Side-chain changes in a nanobody designed against gluconokinase

The target was gluconokinase from Pseudomonadota: MIVVVMGVSGCGKSTVGRMIAERLGCAFRDGDEFHSEANRAKMHAGIPLNDDDRKPWLETIRAYMDETTAGGRSLVVACSALKQRYRDVLSGPSGHVAFVYLKGDFELLQGRLAARTDHFFNPALLRSQFDALEEPADAIVVDIALPPETLVQQAVERLQARIAQRPAA

The starting nanobody, numbered sequentially along its chain, was: QVQLVESGGGLVQAGGSLRLSCVVSGSNFEENVYGWYRQAPGKQRELVAAIAIAGTTEYVDSVKGRFTISKDNAKKTVYLQMNSLKPEDTADYFCNLGVVYDRRIYVWGQGTQVTVSS

Backbone model:
């Protein structure tokens, strides 16, 4: 099983993703680990990535997912995946990727980010992520207002239900 | 190299106006978020105004109705129009560039001083 935990900044993708992976008994990877050195240099310099930068990065994650599947293993990946076209690259032609969308409203996430980021927090960063977000139609949606253990349990139950409903290949 | 160069600060009497400019180079101007911050002597730097990629603006309550943030994509410039200035607005004003990733990356200018005399 391949799972992508997605959402805007501050929603807890890595924390929740690691907890899901633990419950499923599989590996966890942060999608940021797959960036090229060139992409990391841009991010460090404060230069935004464009789609030409993102495509090889998403394809690298996809190749790792395919290798994992071919080995008969499961994987949880944390990736913002805010746009449908990014999710399409991750899913590929098989479409055998389950998305878990960590949903929260702007005010909740603004409050969380402000509490962690003293006077430097710029709410326009979060606003721009919400503006870019194309909410997935075919994802397991969990509410981040819930305690982490509760939302992880809901996600795991719905992931397991999806496996039970899928026909054998 | 990303650079932010502020200008337009100076001395102004209370009730007056100033327009700050921030020229941005070395990045894709249209794909960043911007903010104006200020720091008075002995105080922490605070956000004053922010503008998202799509143009949505945000302000701290103390400047709402008096200050306006805007940007000009063609000139690669962020503006802060400051009207009805008060002595309390005296501070160093800093332009800030933010990049939207899973992490937040900020780039700062060197600042421009605004002094409002009573």
């Amino acid at each position: 099983m391949i799972v992508v935990v997605m959402g805007v900044s501050g929603c807890g993708k890595s924390t929740v993703g690691r907890m899901i992976a633990e419950r499923l008994g599989c590996a966890f990877r942060d999608g940021d680990e797959f960036h090229s050195e060139a992409n990391r240099a841009k991010m460090h310099a404060g230069i935004p990535l464009n789609d030409d930068d993102r495509k090889p990065w998403l394809e690298t994650i996809r190749a790792y997912m395919d290798e994992t599947t071919a080995g008969g293993r499961s994987l949880v990946v944390a990736c913002s995946a805010l746009k449908q076209r990014y999710r399409d690259v991750l899913s590929g032609p098989s479409g055998h990727v389950a998305f878990v969308y960590l949903k929260g409203d702007f005010e909740l996430l603004q409050g969380r980010l402000a509490a962690r980021t003293d006077h430097f927090f710029n709410p326009a960063l979060l606003r721009s992520q919400f503006d870019a977000l194309e909410e997935p139609a075919d994802a397991i949606v969990v509410d981040i207002a819930l305690p982490p253990e509760t939302l992880v349990q809901q996600a795991v139950e719905r992931l397991q239900a999806r496996i039970a409903q899928r026909p054998a290949a | 190299q990303v650079q932010l160069v502020e200008s337009g600060g100076g001395l102004v009497q209370a009730g007056g106006s100033l327009r700050l400019s921030c020229v941005v180079s070395g990045s894709n101007f249209e794909e960043n978020v911007y903010g104006w911050y200020r720091q008075a002597p002995g105080k922490q730097r605070e956000l004053v105004a922010a503008i998202a990629i799509a143009g949505t603006t945000e302000y701290v309550d103390s400047v709402k109705g008096r200050f306006t943030i805007s940007k000009d994509n063609a000139k690669k410039t962020v503006y802060l129009q400051m009207n009805s200035l008060k002595p309390e607005d005296t501070a160093d004003y800093f332009c800030n560039l933010g990049v939207v990733y899973d992490r937040r990356i900020y780039v700062w200018g060197q600042g421009t001083q605004v002094t409002v005399s009573s």

All structures and effects on binding described here were computed by a predictive model, and none was measured in the laboratory.

1. The first variant combined Thr56Asp in CDR2 with Arg103His and Ile105Tyr in CDR3. Thr56 had rested against target Arg127, while Arg103 had grazed target Asp32 and Ile105 target Met43, His44 and Gly46. With these changes, recognition of the target was predicted to deteriorate sharply, so the starting design remained the current lead. His103 had no stable contact and Tyr105 stayed peripheral. Asp56 still met target Arg127 but lay near target Asp131, so charge repulsion may have contributed.

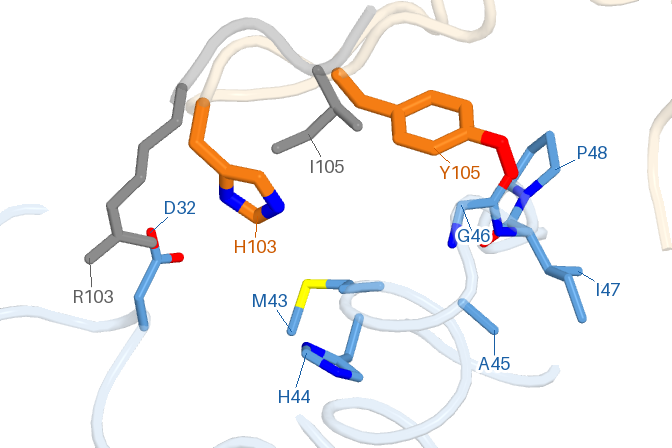
Ile105Tyr and Arg103His near target Asp32, Met43 and Gly46, with old side chains gray, new ones orange and target residues blue. Throughout, dashed lines are the polar contacts of just the one model drawn; a bond that most other predictions lack is treated as absent in the text.

2. Val99Ala shortened a CDR3 side chain that had lain against target Gly46 and Pro48. It was flagged for a possible loss of predicted affinity. Ala99 reached only Pro48, which binder Glu31 and Asn32 no longer touched. Thinner packing around this target loop probably outweighed the contacts gained elsewhere.

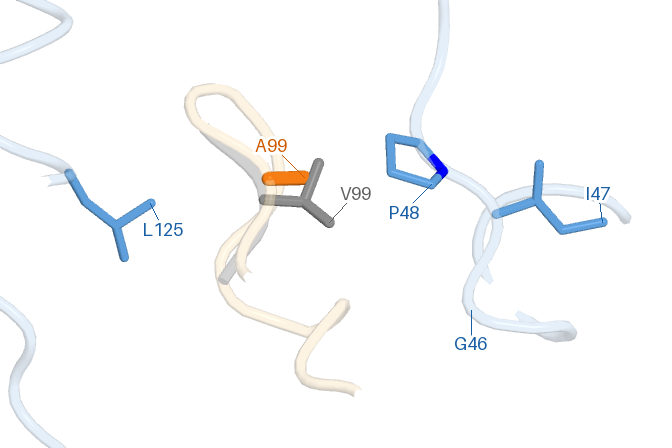
Val99Ala beside target Gly46, Ile47 and Pro48.

3. Ile51Asp placed a charge at a CDR2 position that had only brushed target Ala124. The variant was expected to bind far less tightly than the current lead, and the model could not place it reliably. So marginal a contact did not explain the loss, but this position usually faces the nanobody core, where aspartate could disturb the fold.

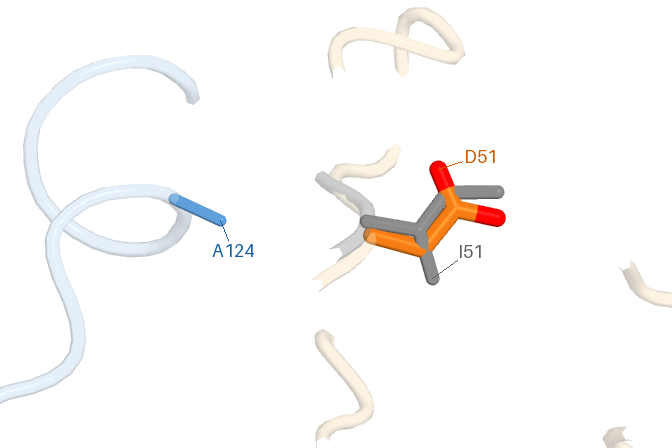
Ile51Asp near target Ala124.

4. Ile53Asp, Tyr101Ile and Arg103Gly came together. Ile53 in CDR2 had held target Ser128 through packing and a backbone hydrogen bond, Tyr101 had covered target Met43, Pro48 and Leu49, and Arg103 had skimmed target Asp32. According to the model, the combination likely diminished binding greatly. No dependable pose emerged, so lost hydrophobic packing and a more flexible CDR3 both remained possible causes.

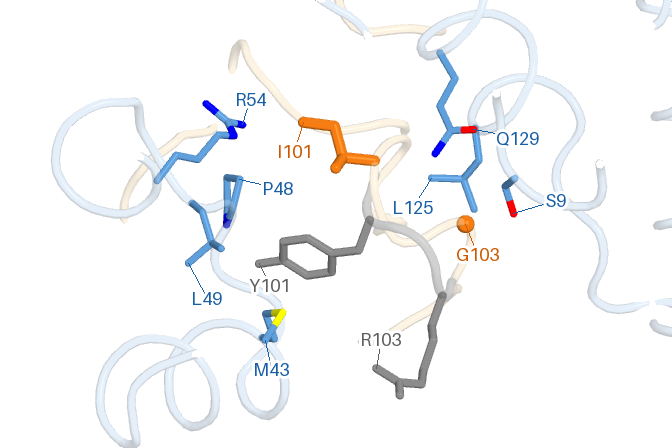
Tyr101Ile and Arg103Gly laid onto the earlier design's pose, near target Met43, Pro48 and Leu49.

5. Ser27Thr altered a CDR1 residue hydrogen-bonded to the backbone of target Gly46, and Thr56Tyr enlarged the residue beside target Arg127. When both were made, predicted recognition fell steeply. The binding arrangement became uncertain, leaving no contacts from which to judge either change.

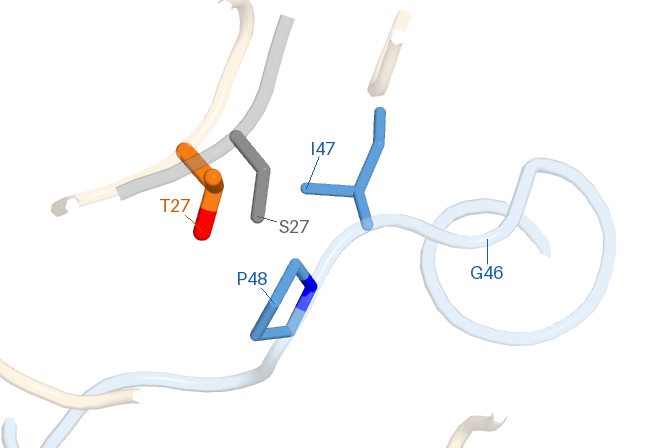
Ser27Thr beside target Gly46, Ile47 and Pro48.

6. Asn32Tyr, Glu58Asp and Tyr101Phe changed one residue in each CDR. Asn32 had touched target Pro48, Glu58 had met target Pro123 and formed a salt bridge with Arg127, and Tyr101 had lain on target Met43, Pro48 and Leu49. The prediction signalled a possible affinity gain, and the variant became the current lead. Tyr32 kept the Pro48 contact and added a hydrogen bond to the backbone of target Gly46. Asp58 retained both contacts and also packed against Arg127, whereas Phe101 only grazed target Arg54 and Leu82. A closer fit at binder positions 32 and 58 may have helped, although no change was isolated.

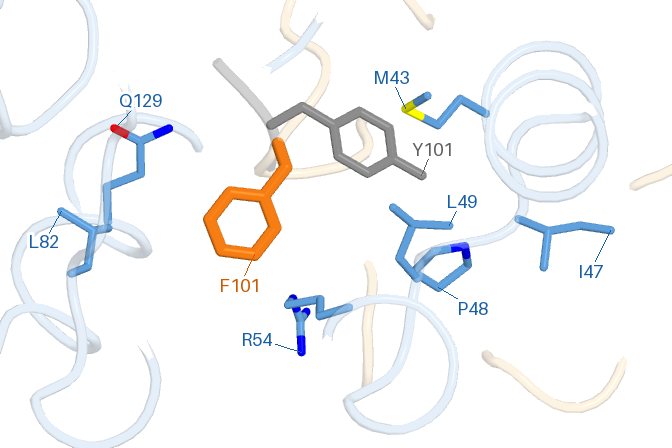
Tyr101Phe among target Met43, Pro48, Leu49, Arg54 and Leu82.

7. Ile51Asn and Ile53Ala replaced two CDR2 isoleucines, the first at the edge of target Ala124 and the second against target Ser128. This variant was modelled as binding much more weakly than the current lead. Asn51 remained marginal, and Ala53 kept the backbone hydrogen bond to Ser128 but lost the packing. Removing hydrophobic bulk may have cost both target contact and support for the loop.

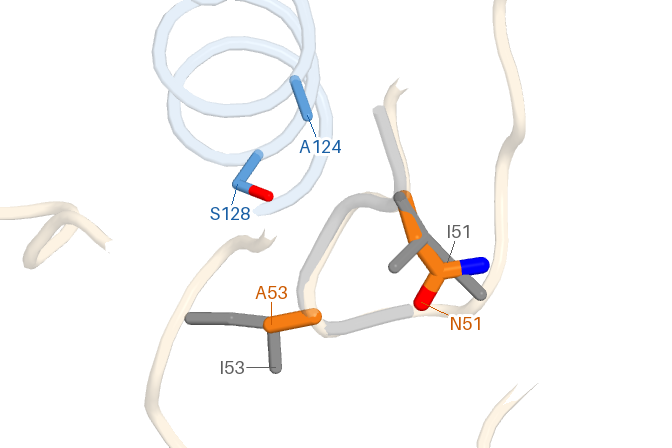
Ile53Ala and Ile51Asn near target Ala124 and Ser128.

8. Tyr32Ser removed the ring that had rested on target Pro48, from a residue also bonded to target Gly46. From what the model indicated, it likely had little effect on binding, and Tyr32 was retained. Ser32 scarcely reached Pro48, but binder Ser27 regained its hydrogen bond to Gly46, which may have compensated.

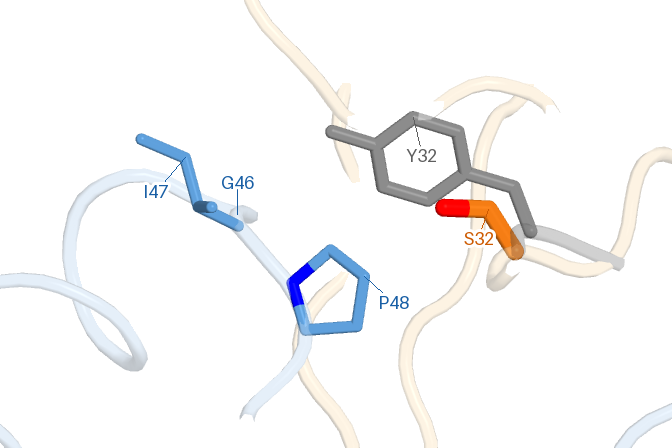
Tyr32Ser beside target Gly46, Ile47 and Pro48.

9. Val33Asn, Ile53Leu and Ala54Gly were introduced together. Val33 in CDR1 had sat against target Ala124 and Leu125, Ile53 against target Ser128, and Ala54 just within reach of target Asp131. With all three in place, recognition was expected to worsen greatly, and no reliable complex was obtained. A polar amide facing the nonpolar Ala124 and Leu125 was one plausible cause, though it could not be separated from the other changes.

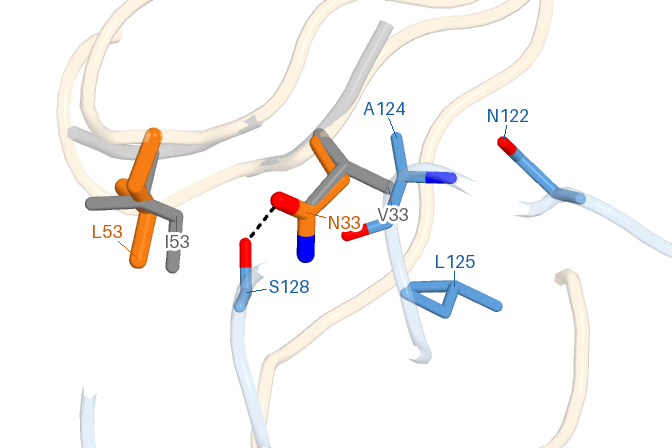
Val33Asn and Ile53Leu near target Ala124, Leu125 and Ser128.

10. Gly98Gln added a side chain at the base of CDR3, where glycine had hardly touched target Leu125. It was marked as a possible gain in computed affinity and was carried forward. Gln98 packed against Leu125 in place of binder Tyr106 and hydrogen-bonded to the backbone of target Phe120. Binder Val2 also gained a backbone hydrogen bond with target Ala45. Glutamine probably suited the site because its methylene groups could cover leucine while its amide reached the target backbone.

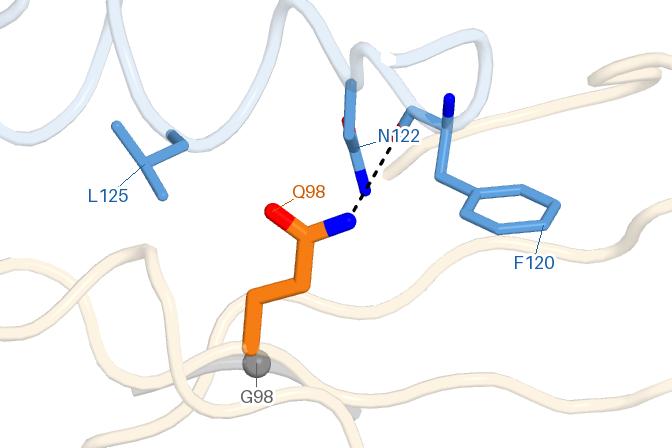
Gly98Gln beside target Phe120, Asn122 and Leu125.

11. Ile53Leu was paired with Asp102Glu, at positions that had contacted target Ser128 and Met43, respectively. The variant was predicted to bind more tightly than the current lead and replaced it. Leu53 reproduced the contacts of isoleucine. Glu102 kept Met43, packed against target Leu49, hydrogen-bonded to its backbone and formed a salt bridge with target Arg54. The longer reach of glutamate was the likelier explanation, although it was not tested alone.

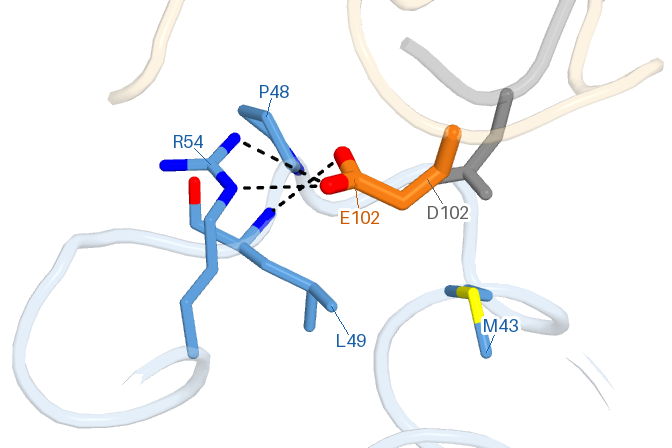
Asp102Glu among target Met43, Leu49 and Arg54.

12. Tyr34Phe, Leu53Val and Arg104Leu followed. The backbone of Tyr34 in CDR1 had bonded to target Asn122, Leu53 had held target Ser128, and Arg104 in CDR3 had formed a salt bridge with target Asp118. By the model's account, the set likely weakened binding. Phe34 and Val53 preserved their contacts, but Leu104 turned to target Leu125, which binder Gln98 no longer touched. The lost salt bridge may have contributed, as may the approach of binder Glu102 to the like charge of target Asp32.

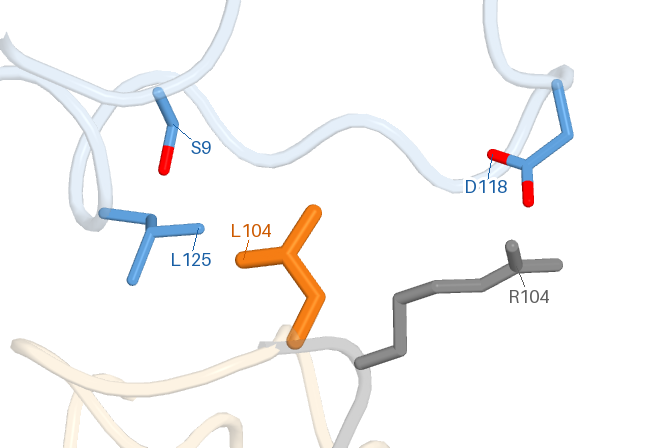
Arg104Leu near target Asp118 and Leu125.

13. Tyr32Arg put a positive charge where tyrosine had engaged target Gly46 and Pro48. Once it was made, modelled recognition deteriorated markedly. Arg32 kept both interactions, so the local contacts did not explain the result. The cause may have been a wider shift, since binder Val2, Tyr37 and Gln98 lost interactions with target Ala45, Phe121 and Leu125, respectively.

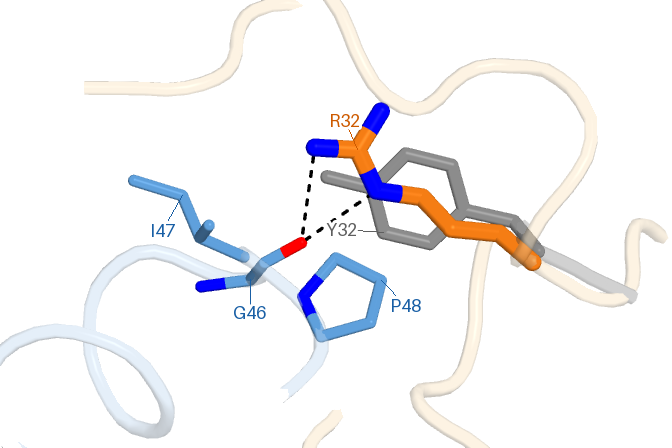
Tyr32Arg beside target Gly46, Ile47 and Pro48.

14. Tyr34Arg replaced the residue whose backbone had bonded to target Asn122. The model flagged a possible affinity loss. Arg34 made no lasting contact, and the same interactions of binder Val2, Tyr37 and Gln98 disappeared. Because phenylalanine had preserved the Asn122 bond, an aromatic ring here may have helped to position the backbone.

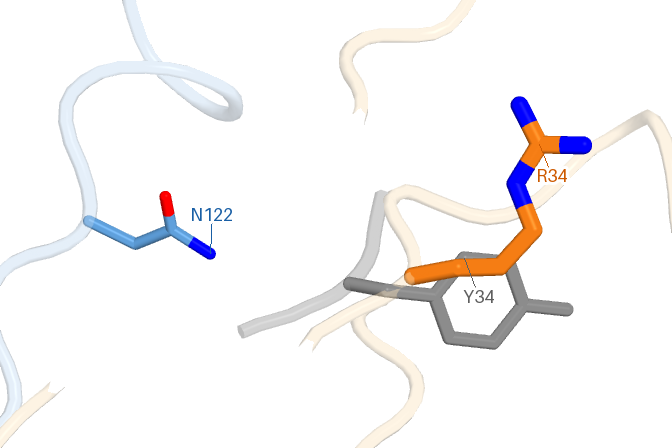
Tyr34Arg near target Asn122.

15. Leu53Gly removed the side chain that had lain against target Ser128. The variant was computed to bind far less tightly than the current lead and had no well-defined pose. Glycine probably both sacrificed the packing and loosened the backbone that bonded to Ser128.

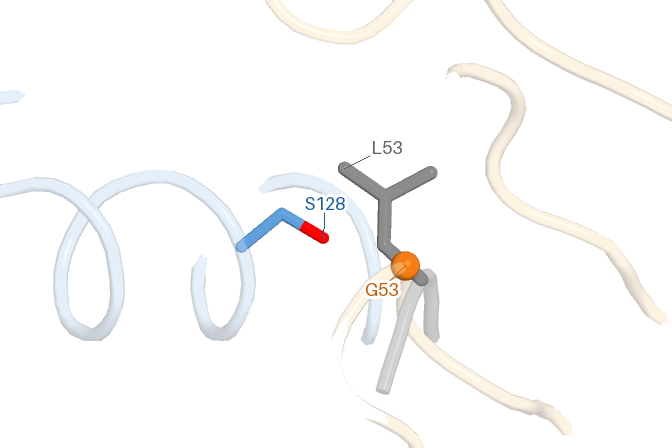
Leu53Gly beside target Ser128.

16. Tyr32Asn and Asp58Glu restored two starting residues. Tyr32 had engaged target Gly46 and Pro48, and Asp58 target Pro123 and Arg127. The model suggested that the pair likely reduced binding substantially. Asn32 only brushed Pro48, while Glu58 kept the salt bridge but no longer packed against Arg127. Binder Val2 and Tyr34 also lost their backbone hydrogen bonds to the target. Since serine had been tolerated at position 32, the longer acid may have mattered, but that comparison came from an earlier lead.

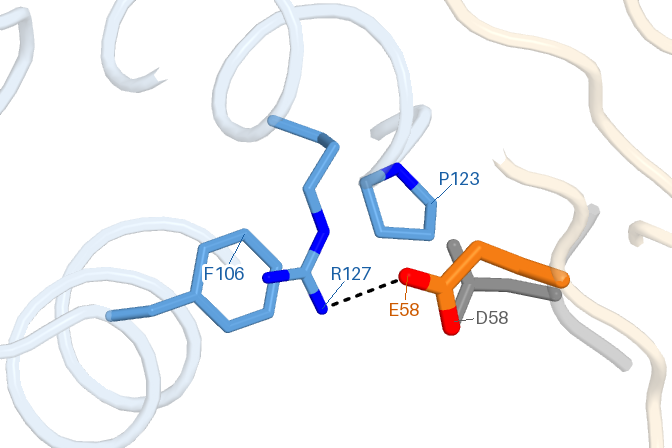
Asp58Glu near target Pro123 and Arg127.

The best design was variant 11, which carried Asn32Tyr, Ile53Leu, Glu58Asp, Gly98Gln, Tyr101Phe and Asp102Glu and was predicted to bind far better than the starting nanobody.

Its sequence was: QVQLVESGGGLVQAGGSLRLSCVVSGSNFEEYVYGWYRQAPGKQRELVAAIALAGTTDYVDSVKGRFTISKDNAKKTVYLQMNSLKPEDTADYFCNLQVVFERRIYVWGQGTQVTVSS

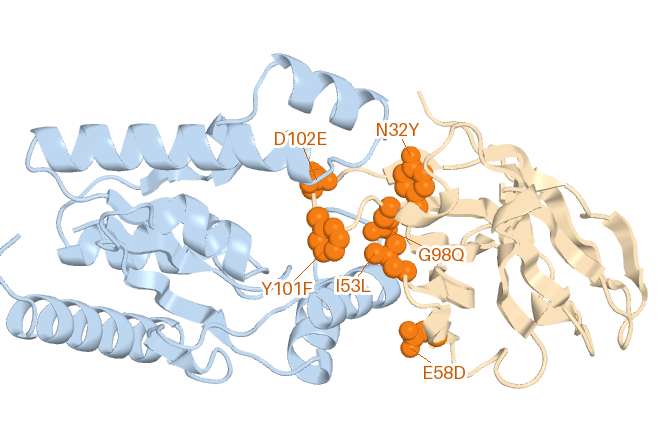
The whole final complex, with the target pale blue, the binder pale orange and side chains that differ from the start shown as orange spheres.

The predictions favored a binder that gripped two stretches of the target. Along target Phe120 to Ala132, they favored aromatic framework residues (Tyr37 and Trp108) against Phe120, nonpolar Val33 against Ala124 and Leu125, and Gln98 reaching both Leu125 and the Phe120 backbone. Binder position 53 was best served by a large aliphatic side chain against target Ser128, and the best design paired the short acid Asp58 with target Arg127. Along target Met43 to Arg54, the predictions favored binder Val99 on Pro48, tyrosine or serine at binder position 32, and a design whose Glu102 reached Leu49 and Arg54. The rest of the CDR3 tip completed the modelled interface, with Phe101 against target Leu82, Gln129 and Ala132, Arg103 paired with target Asp30 and Asp32, and Arg104 with target Asp118.

Single changes argued against aspartate at binder position 51, glycine at 53, alanine at 99 and arginine at 32 or 34. With less certainty, because they appeared only in combinations, the predictions also disfavored a polar residue at 33, an acid or a bulky ring at 56, and loss of the positive charge at 104.